# Reshaping an antibody against a DNA-packaging protein

A methionine sits amid the acidic side chains of a helix, offering an oily foothold on a charged surface. It belongs to our target, a DNA-packaging protein (possibly a single domain) from the Terrabacteria group.

Target: MLESVKKALRISNNVFDDEVQGLIDAAKMDLEQSGVDPEVINEDDPLIKRAVTVYCKAEFGYDNPDAGRFRDSYESLKNHLSLAGDYHASVE

Starting antibody Fv: VH: EVQLVQSGAEVKKPGSSVKVSCKASGGSLKRSGLSWVRQAPGQGLEWMGVIFPRSGMKNYAQKFQGRVTITADESTSTAYMELSSLRSEDTAVYYCARIFGFSWALASWGQGTLVTVSS VL: NFMLTQPHSVSESPGKTVTISCTRSSGDIGIKRVQWYQQRPGSAPTTVIYEDSKRPSGVPDRFSGSIDSSSNSASLTISGLKTEDEADYYCQSGGFFFTDSVFGGGTKLTVL

Folding the sequences together gives this model.
């Protein structure tokens, strides 16, 4: 996950590895808190990877003019995942 | 609802260390980020660091880098903050709090632990 | 590296409206989310506003938050002021790094 997210952010060095890993962890936590089943939150699932990646695009740095669009995309993906049968937590 | 219960007040000498505990009751720390925040007497809130217990990811405010260690024990649902090389300026109430959602909001604050550093 | 500056104290009468400002010294206030915490004497803080303007469950709608990009500031507004609102109020926002969290200096609200 870290390396694929770094590619999406156009990062080629290790200077920001802790920052990007923190964003990955926060995205996974936010998905779980929104009702996504923890058992499907893994780095191999294409929709989970996309949601985490878009979250990181929204939140990385402080001068991204597209941050609002990435945030809206993340919220849409999160809402879809929290309601989809293959992804939502069974106690929901 | 998860409640955070912290260890009792401590009095420490300069140069020593303190380790404050923060136990989750009515829930688990597995799926939450946890922050530590302190407040010196008559002063404001100061962020110290964060842990995500499931991944083991941690980060510390620059001011405390090298003196603070934040850990978690998922089997006991307890997090710890250890601050070393204590000085009188470290006299404060130390809080743990859960990170809520996307926004870094701190919810479910512990009751606080007073640490007094005096000679 | 940035600071959040709040007035040291504000006061107002019961039933009136008060606004507490939170000005960011560098970087755009609108890019990072702003939270507001209430702390009564002798108690742990509680959250009254998150993500600029959202209220947690149980927080009265007389508490509102807003962002002003032109002054690079956030504001907490409390209408219908009650004596129980007397507390210290802190804003909080993030820095360049995700893990950077900064509190404002705090504002003592007195209700007289």
């Amino acid at each position: 996950m870290l390396e694929s997210v770094k590619k999406a952010l156009r990062i080629s060095n290790n200077v920001f590895d802790d920052e990007v890993q923190g964003l990955i962890d926060a995205a996974k936590m936010d998905l779980e808190q929104s009702g996504v089943d923890p058992e499907v939150i893994n780095e191999d699932d294409p929709l989970i990877k996309r949601a985490v990646t878009v979250y990181c695009k929204a939140e990385f740095g402080y001068d991204n003019p597209d941050a609002g669009r990435f945030r809206d995309s993340y919220e849409s993906l999160k809402n879809h995942l929290s309601l989809a049968g293959d992804y939502h937590a069974s106690v929901e | 609802e998860v409640q955070l219960v912290q260890s009792g007040a401590e009095v420490k000498k300069p140069g020593s260390s303190v380790k404050v505990s923060c136990k989750a009751s009515g829930g688990s720390l597995k799926r939450s980020g946890l922050s530590w925040v302190r407040q010196a007497p008559g002063q404001g809130l100061e962020w110290m660091g964060v842990i995500f217990p499931r991944s083991g990811m941690k980060n510390y405010a620059q001011k405390f880098q090298g003196r603070v260690t934040i850990t978690a024990d998922e089997s006991t649902s307890t997090a710890y903050m250890e601050l070393s090389s204590l000085r009188s300026e470290d006299t404060a109430v130390y809080y743990c709090a859960r990170i809520f959602g996307f926004s870094w909001a701190l919810a479910s604050w512990g009751q606080g632990t007073l640490v007094t550093v005096s000679s | 590296n940035f600071m959040l500056t709040q007035p040291h104290s504000v006061s107002e009468s019961p039933g009136k409206t008060v606004t507490i400002s939170c000005t960011r010294s560098s970087g755009d206030i609108g890019i990072k989310r702003v939270q507001w915490y209430q702390q009564r004497p002798g108690s742990a803080p509680t959250t009254v506003i998150y993500e600029d303007s959202k209220r947690p469950s149980g927080v009265p709608d007389r508490f509102s938050g807003s962002i002003d990009s032109s002054s690079n500031s956030a504001s907490l507004t409390i209408s219908g002021l009650k004596t129980e609102d007397e507390a210290d109020y802190y804003c909080q926002s993030g820095g360049f790094f995700f893990t950077d969290s900064v509190f404002g200096g705090g504002t003592k609200l007195t209700v007289l």

All structures here are computational predictions, and every outcome is calculated at their interface rather than measured. Numbering is sequential along each chain. Antibody residues are marked heavy or light; unmarked residues are the target's. Each mutant is compared with the parent sequence, the best design so far.

## Heavy G33M

Problem: Heavy G33, in CDR-H1, grazes that methionine, M29. What does heavy G33M do?

Solution: Computed binding goes down, and the parent sequence stays. The mutant cannot be placed reliably, so contacts offer no explanation.

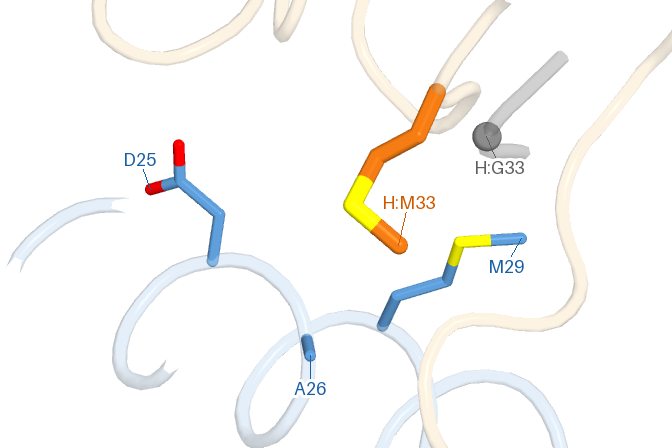
Heavy G33M near D25, A26 and M29, with the old residue gray, the new orange and the target's blue. Only one of the repeated predictions is pictured each time, with dashes for its possible hydrogen bonds; the text goes by what most predictions agree on, which may be fewer bonds.

## Heavy M57V and light F97L

Problem: Heavy M57 (CDR-H2) rests on G22, and light F97 (CDR-L3) on F16 and E19. What if they become valine and leucine?

Solution: Predicted affinity increases, and both replacements are kept. Heavy V57 meets D18 and Q21, while light L97 only brushes E19. Smaller side chains may fit this helix better, though neither replacement is tested alone.

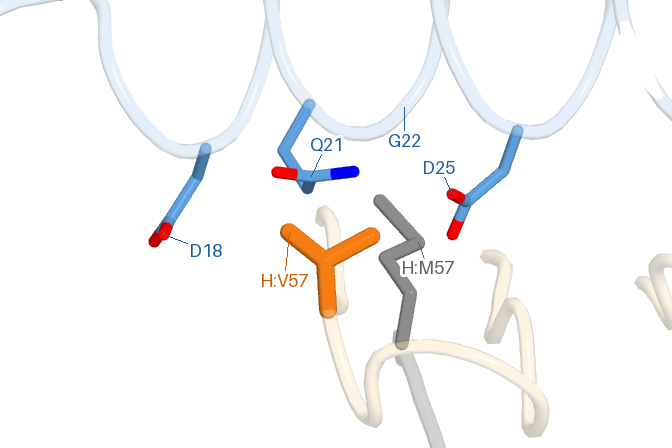
Heavy M57V with D18, Q21, G22 and D25.

## Heavy G33N and light I29A

Problem: Heavy G33 skims M29; light I29 (CDR-L1) has no consistent target contact. How do asparagine and alanine fare?

Solution: The calculation strongly disfavors the pair, which is dropped. Without a trustworthy pose, the cause remains open.

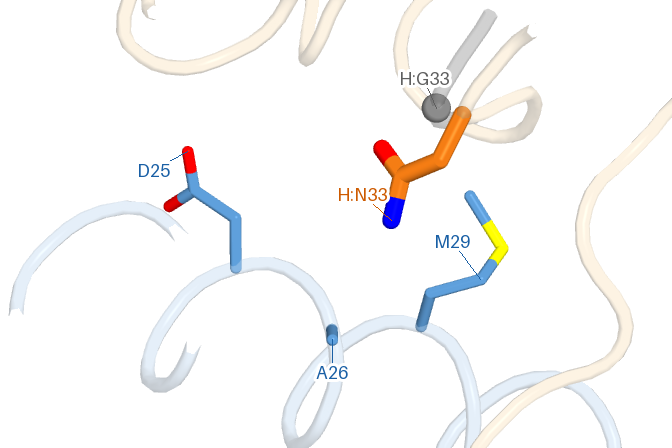
Heavy G33N beside D25, A26 and M29.

## Heavy G33I

Problem: Heavy G33 still hardly reaches M29. What about isoleucine?

Solution: Computed binding goes up, and heavy G33I joins the parent sequence. Isoleucine nestles against A26 and M29. Since methionine was disfavored here, the patch probably suits a compact, branched shape rather than any hydrophobic group.

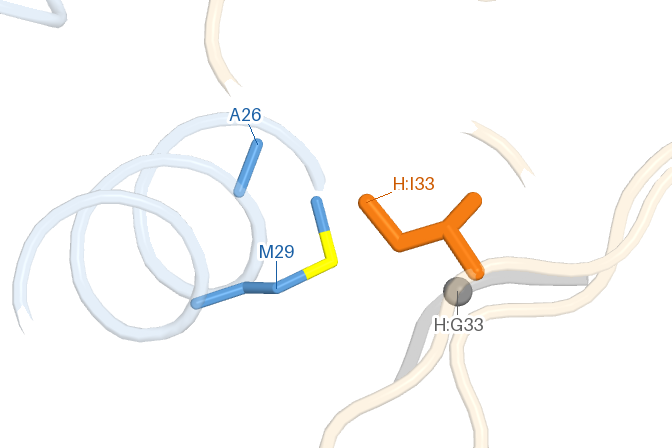
Heavy G33I with A26 and M29.

## Heavy G101P and light F98L

Problem: Heavy G101 (CDR-H3) brushes M29, D30 and Q33. Light F98 (CDR-L3) covers E19, G22 and L23, its backbone hydrogen-bonding to E19. What do proline and leucine bring?

Solution: The calculation favors the pair, and both carry forward. Heavy P101 presses against A26, M29, D30 and Q33, with a backbone hydrogen bond to Y55; light L98 just grazes E19. Proline may fill space and stiffen the loop, but its contribution is not isolated.

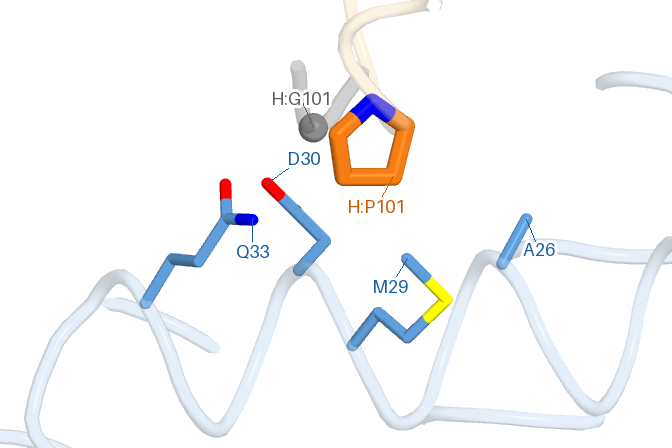
Heavy G101P among A26, M29, D30 and Q33.

## Light L97S

Problem: Light L97 now leans on E19. Does serine change anything?

Solution: Predicted affinity is about level, so leucine stays. Serine also contacts E19, suggesting this spot needs little bulk.

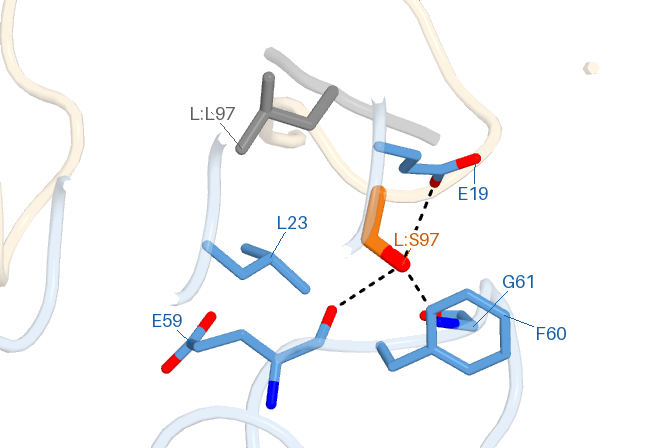
Light L97S near E19, L23 and F60, with the old binder overlaid on the new pose.

## Heavy S55L and light D28N

Problem: Heavy S55 (CDR-H2) touches Q21 and hydrogen-bonds to D25 through backbone and side chain. Light D28 (CDR-L1) lacks a regular partner. What follows from leucine and asparagine?

Solution: Computed binding goes down sharply, and neither is kept. Heavy L55 contacts M29 instead, while light N28 forms a backbone hydrogen bond with Y62. Losing the D25 bonds is a plausible cost.

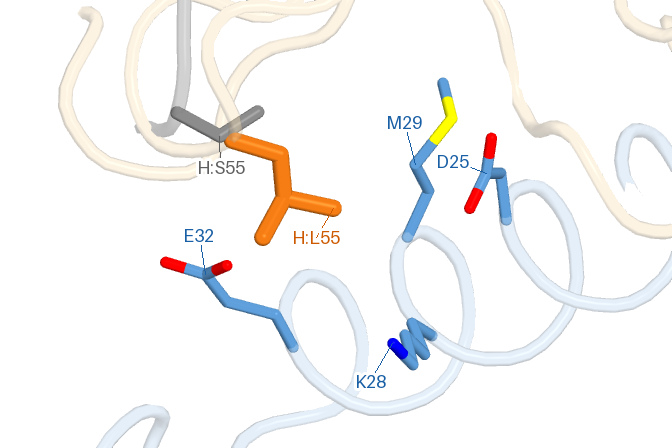
Heavy S55L near D25, K28, M29 and E32, with the old binder overlaid on the new pose.

## Heavy K30L

Problem: Heavy K30 (CDR-H1) makes no lasting target contact. Does leucine matter here?

Solution: Computed binding is essentially unchanged, and lysine remains. Leucine merely skims M29, so the position appears peripheral.

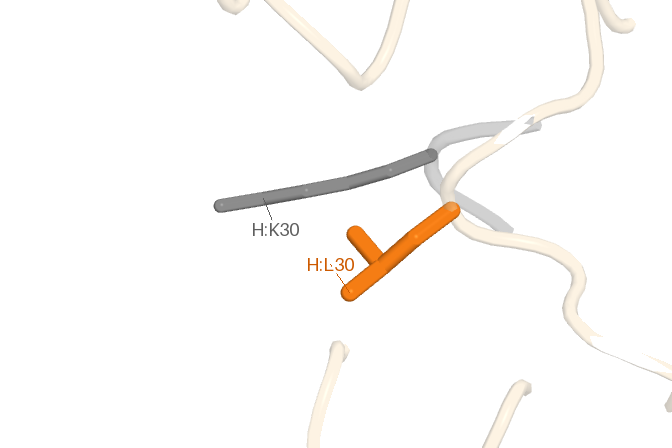
Heavy K30L, with no target residue close enough to draw.

## Heavy K30R and heavy I33V

Problem: Heavy K30 stands clear of the target, while heavy I33 meets A26 and M29. How do arginine and valine compare?

Solution: Predicted affinity decreases, and the parent sequence stands. Heavy R30 brushes M29; heavy V33 keeps M29 but loses A26. Valine may be a carbon too short, although arginine could contribute.

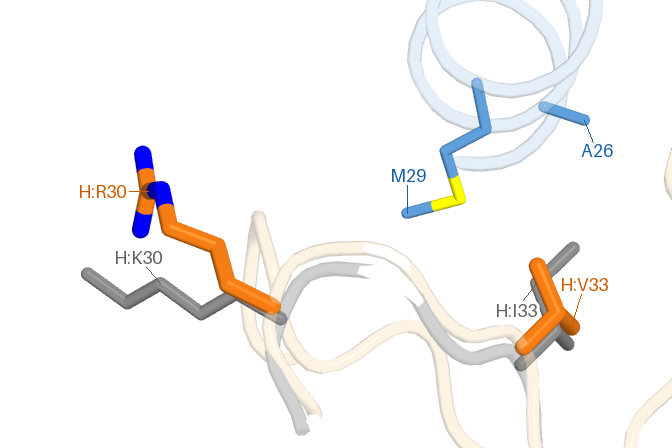
Heavy I33V and heavy K30R with A26 and M29.

## Light L97F and light L98P

Problem: Light L97 contacts E19, which light L98 scarcely reaches. What happens with phenylalanine and proline?

Solution: The calculation has no clear preference, so both leucines stay. Light F97 meets F16, E19 and F60, and light P98 meets L23 and E59. Extra contacts need not raise predicted affinity.

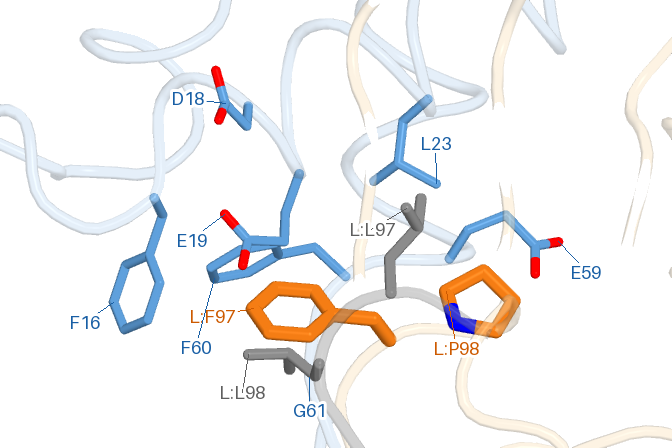
Light L97F and light L98P near F16, E19, L23, E59 and F60.

## Light R33K

Problem: Light R33 (CDR-L1) forms a salt bridge with E59 and lies against the like-charged R71. What does lysine do?

Solution: Computed binding goes down, so arginine is retained. Lysine stays near R71's charge but loses the packing and the bridge, which light K32 takes over. Arginine's flat guanidinium group probably offers a fit that charge alone cannot.

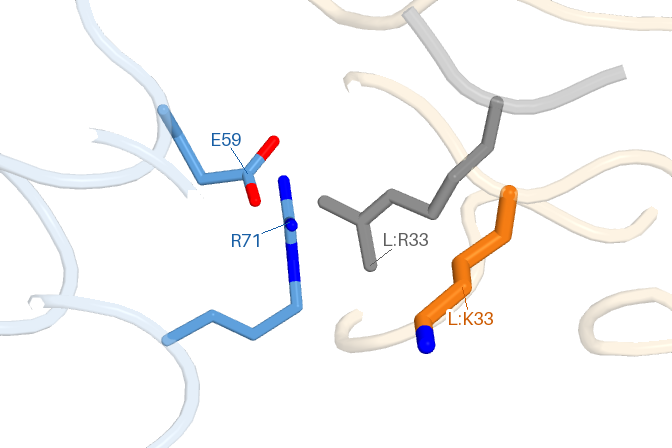
Light R33K with E59 and R71.

## Light K32R

Problem: Light K32 (CDR-L1) hydrogen-bonds to the G61 backbone and rests on Y62. How does arginine fare?

Solution: Predicted affinity increases, giving a new parent sequence. Arginine preserves both contacts despite approaching R71's charge, and the light D28 backbone gains a hydrogen bond to Y62. The loop may settle better around that tyrosine.

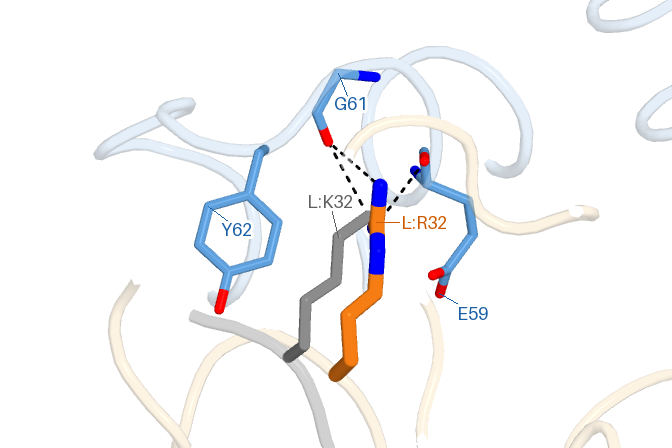
Light K32R beside E59, G61 and Y62.

## Heavy R54G and light T99Y

Problem: Heavy R54 (CDR-H2) lies along D25 and K28, forms a salt bridge with E32 and hydrogen-bonds to N42. Light T99 (CDR-L3) hydrogen-bonds to E19. What about glycine and tyrosine?

Solution: The pair is disfavored by the calculation and set aside. Heavy G54 loses hold of the target, and light Y99 touches E19 without the hydrogen bond. Either loss could be responsible.

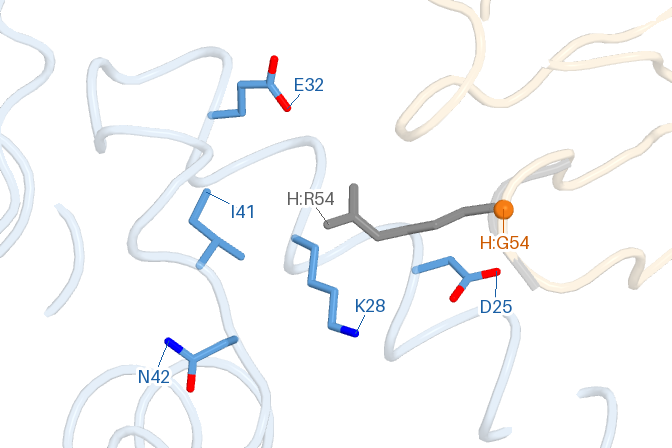
Heavy R54G with D25, K28, E32 and N42.

## Heavy S55I and light R33S

Problem: Heavy S55 hydrogen-bonds to D25, and light R33 pairs with E59. What if they become isoleucine and serine?

Solution: Predicted affinity decreases steeply, and the parent sequence is unchanged. No dependable pose emerges, but removing partners for both acids is a likely cause.

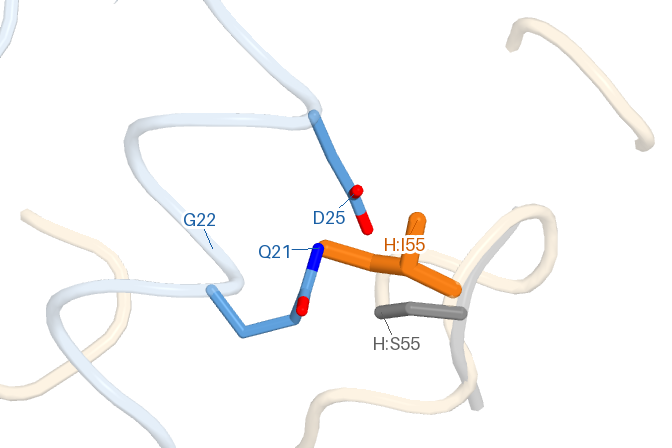
Heavy S55I near Q21, G22 and D25, with the mutant overlaid on the earlier pose.

## Light R32N and light F96L

Problem: Light R32 bonds to the G61 backbone and, like light F96 (CDR-L3), rests against Y62. How do asparagine and leucine do?

Solution: Computed binding goes down, and both are discarded. The pose shifts: light N32 only grazes R71, and light L96 has no stable contact. Holding Y62 may require the larger, flat side chains.

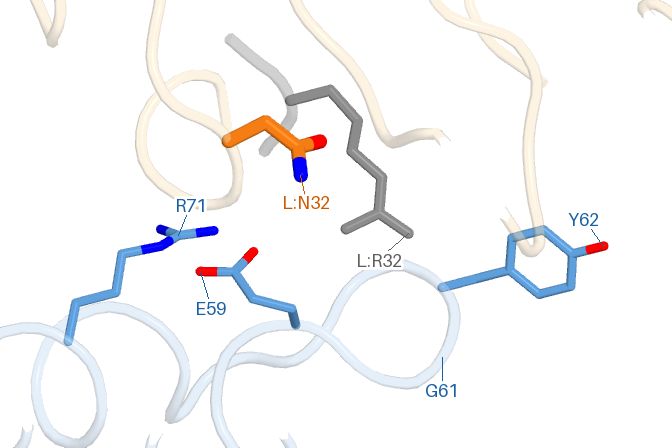
Light R32N with E59, G61, Y62 and R71.

## Heavy F102M and light T99S

Problem: Heavy F102 (CDR-H3) sits against Y74 and E75, while light T99 hydrogen-bonds to E19. What do methionine and serine change?

Solution: The calculation favors this mutant, and both replacements are adopted. Heavy M102 contacts D30, Y55, R71 and Y74, its backbone bonding to R71. Light S99 bonds to E19 through backbone and side chain, and light E51 gains a salt bridge with R71. Flexible methionine may fit between the helices better, though serine could share the credit.

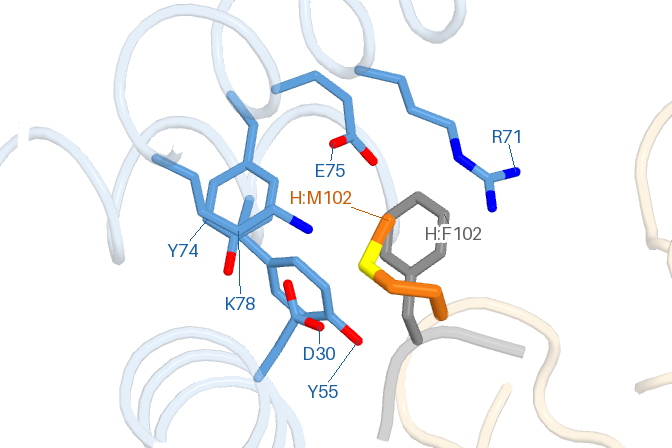
Heavy F102M among D30, Y55, R71, Y74 and E75.

## What this target wants

That last mutant is the best overall, with predicted affinity far above the start. It carries heavy G33I, M57V, G101P and F102M, plus light K32R, F97L, F98L and T99S.

Final design: VH: EVQLVQSGAEVKKPGSSVKVSCKASGGSLKRSILSWVRQAPGQGLEWMGVIFPRSGVKNYAQKFQGRVTITADESTSTAYMELSSLRSEDTAVYYCARIFPMSWALASWGQGTLVTVSS VL: NFMLTQPHSVSESPGKTVTISCTRSSGDIGIRRVQWYQQRPGSAPTTVIYEDSKRPSGVPDRFSGSIDSSSNSASLTISGLKTEDEADYYCQSGGFLLSDSVFGGGTKLTVL

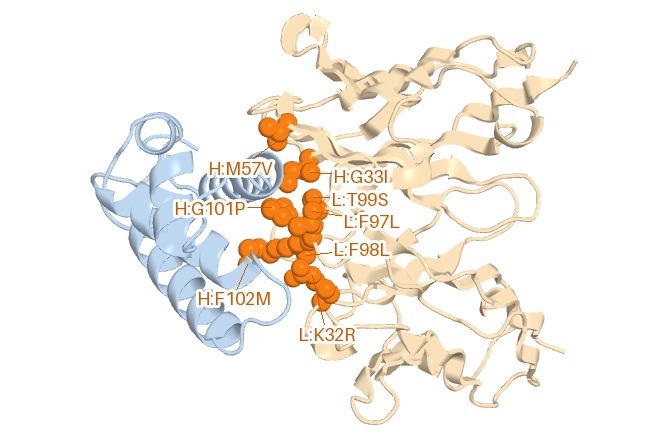
The final complex, with the target pale blue, the binder pale orange and changed side chains as orange spheres.

The predictions favor compact hydrophobic side chains over A26 and M29: isoleucine at heavy 33 and, on evidence from paired replacements, proline at heavy 101. Similar paired evidence supports heavy V57 near Q21 and heavy M102 near Y55 and R71.

Around this core, they favor polar partners for the target's acids: heavy S55 for D25, heavy R54 for E32, light R33 for E59 and a small hydroxyl side chain at light 99 for E19. Light R32 and light F96 hold Y62, while heavy 30 and light 97 appear tolerant.

The calculations argue against methionine at heavy 33 and lysine at light 33. Paired replacements also caution against asparagine or valine at heavy 33, hydrophobic groups at heavy 55, and trimming the side chains that reach E32 or Y62.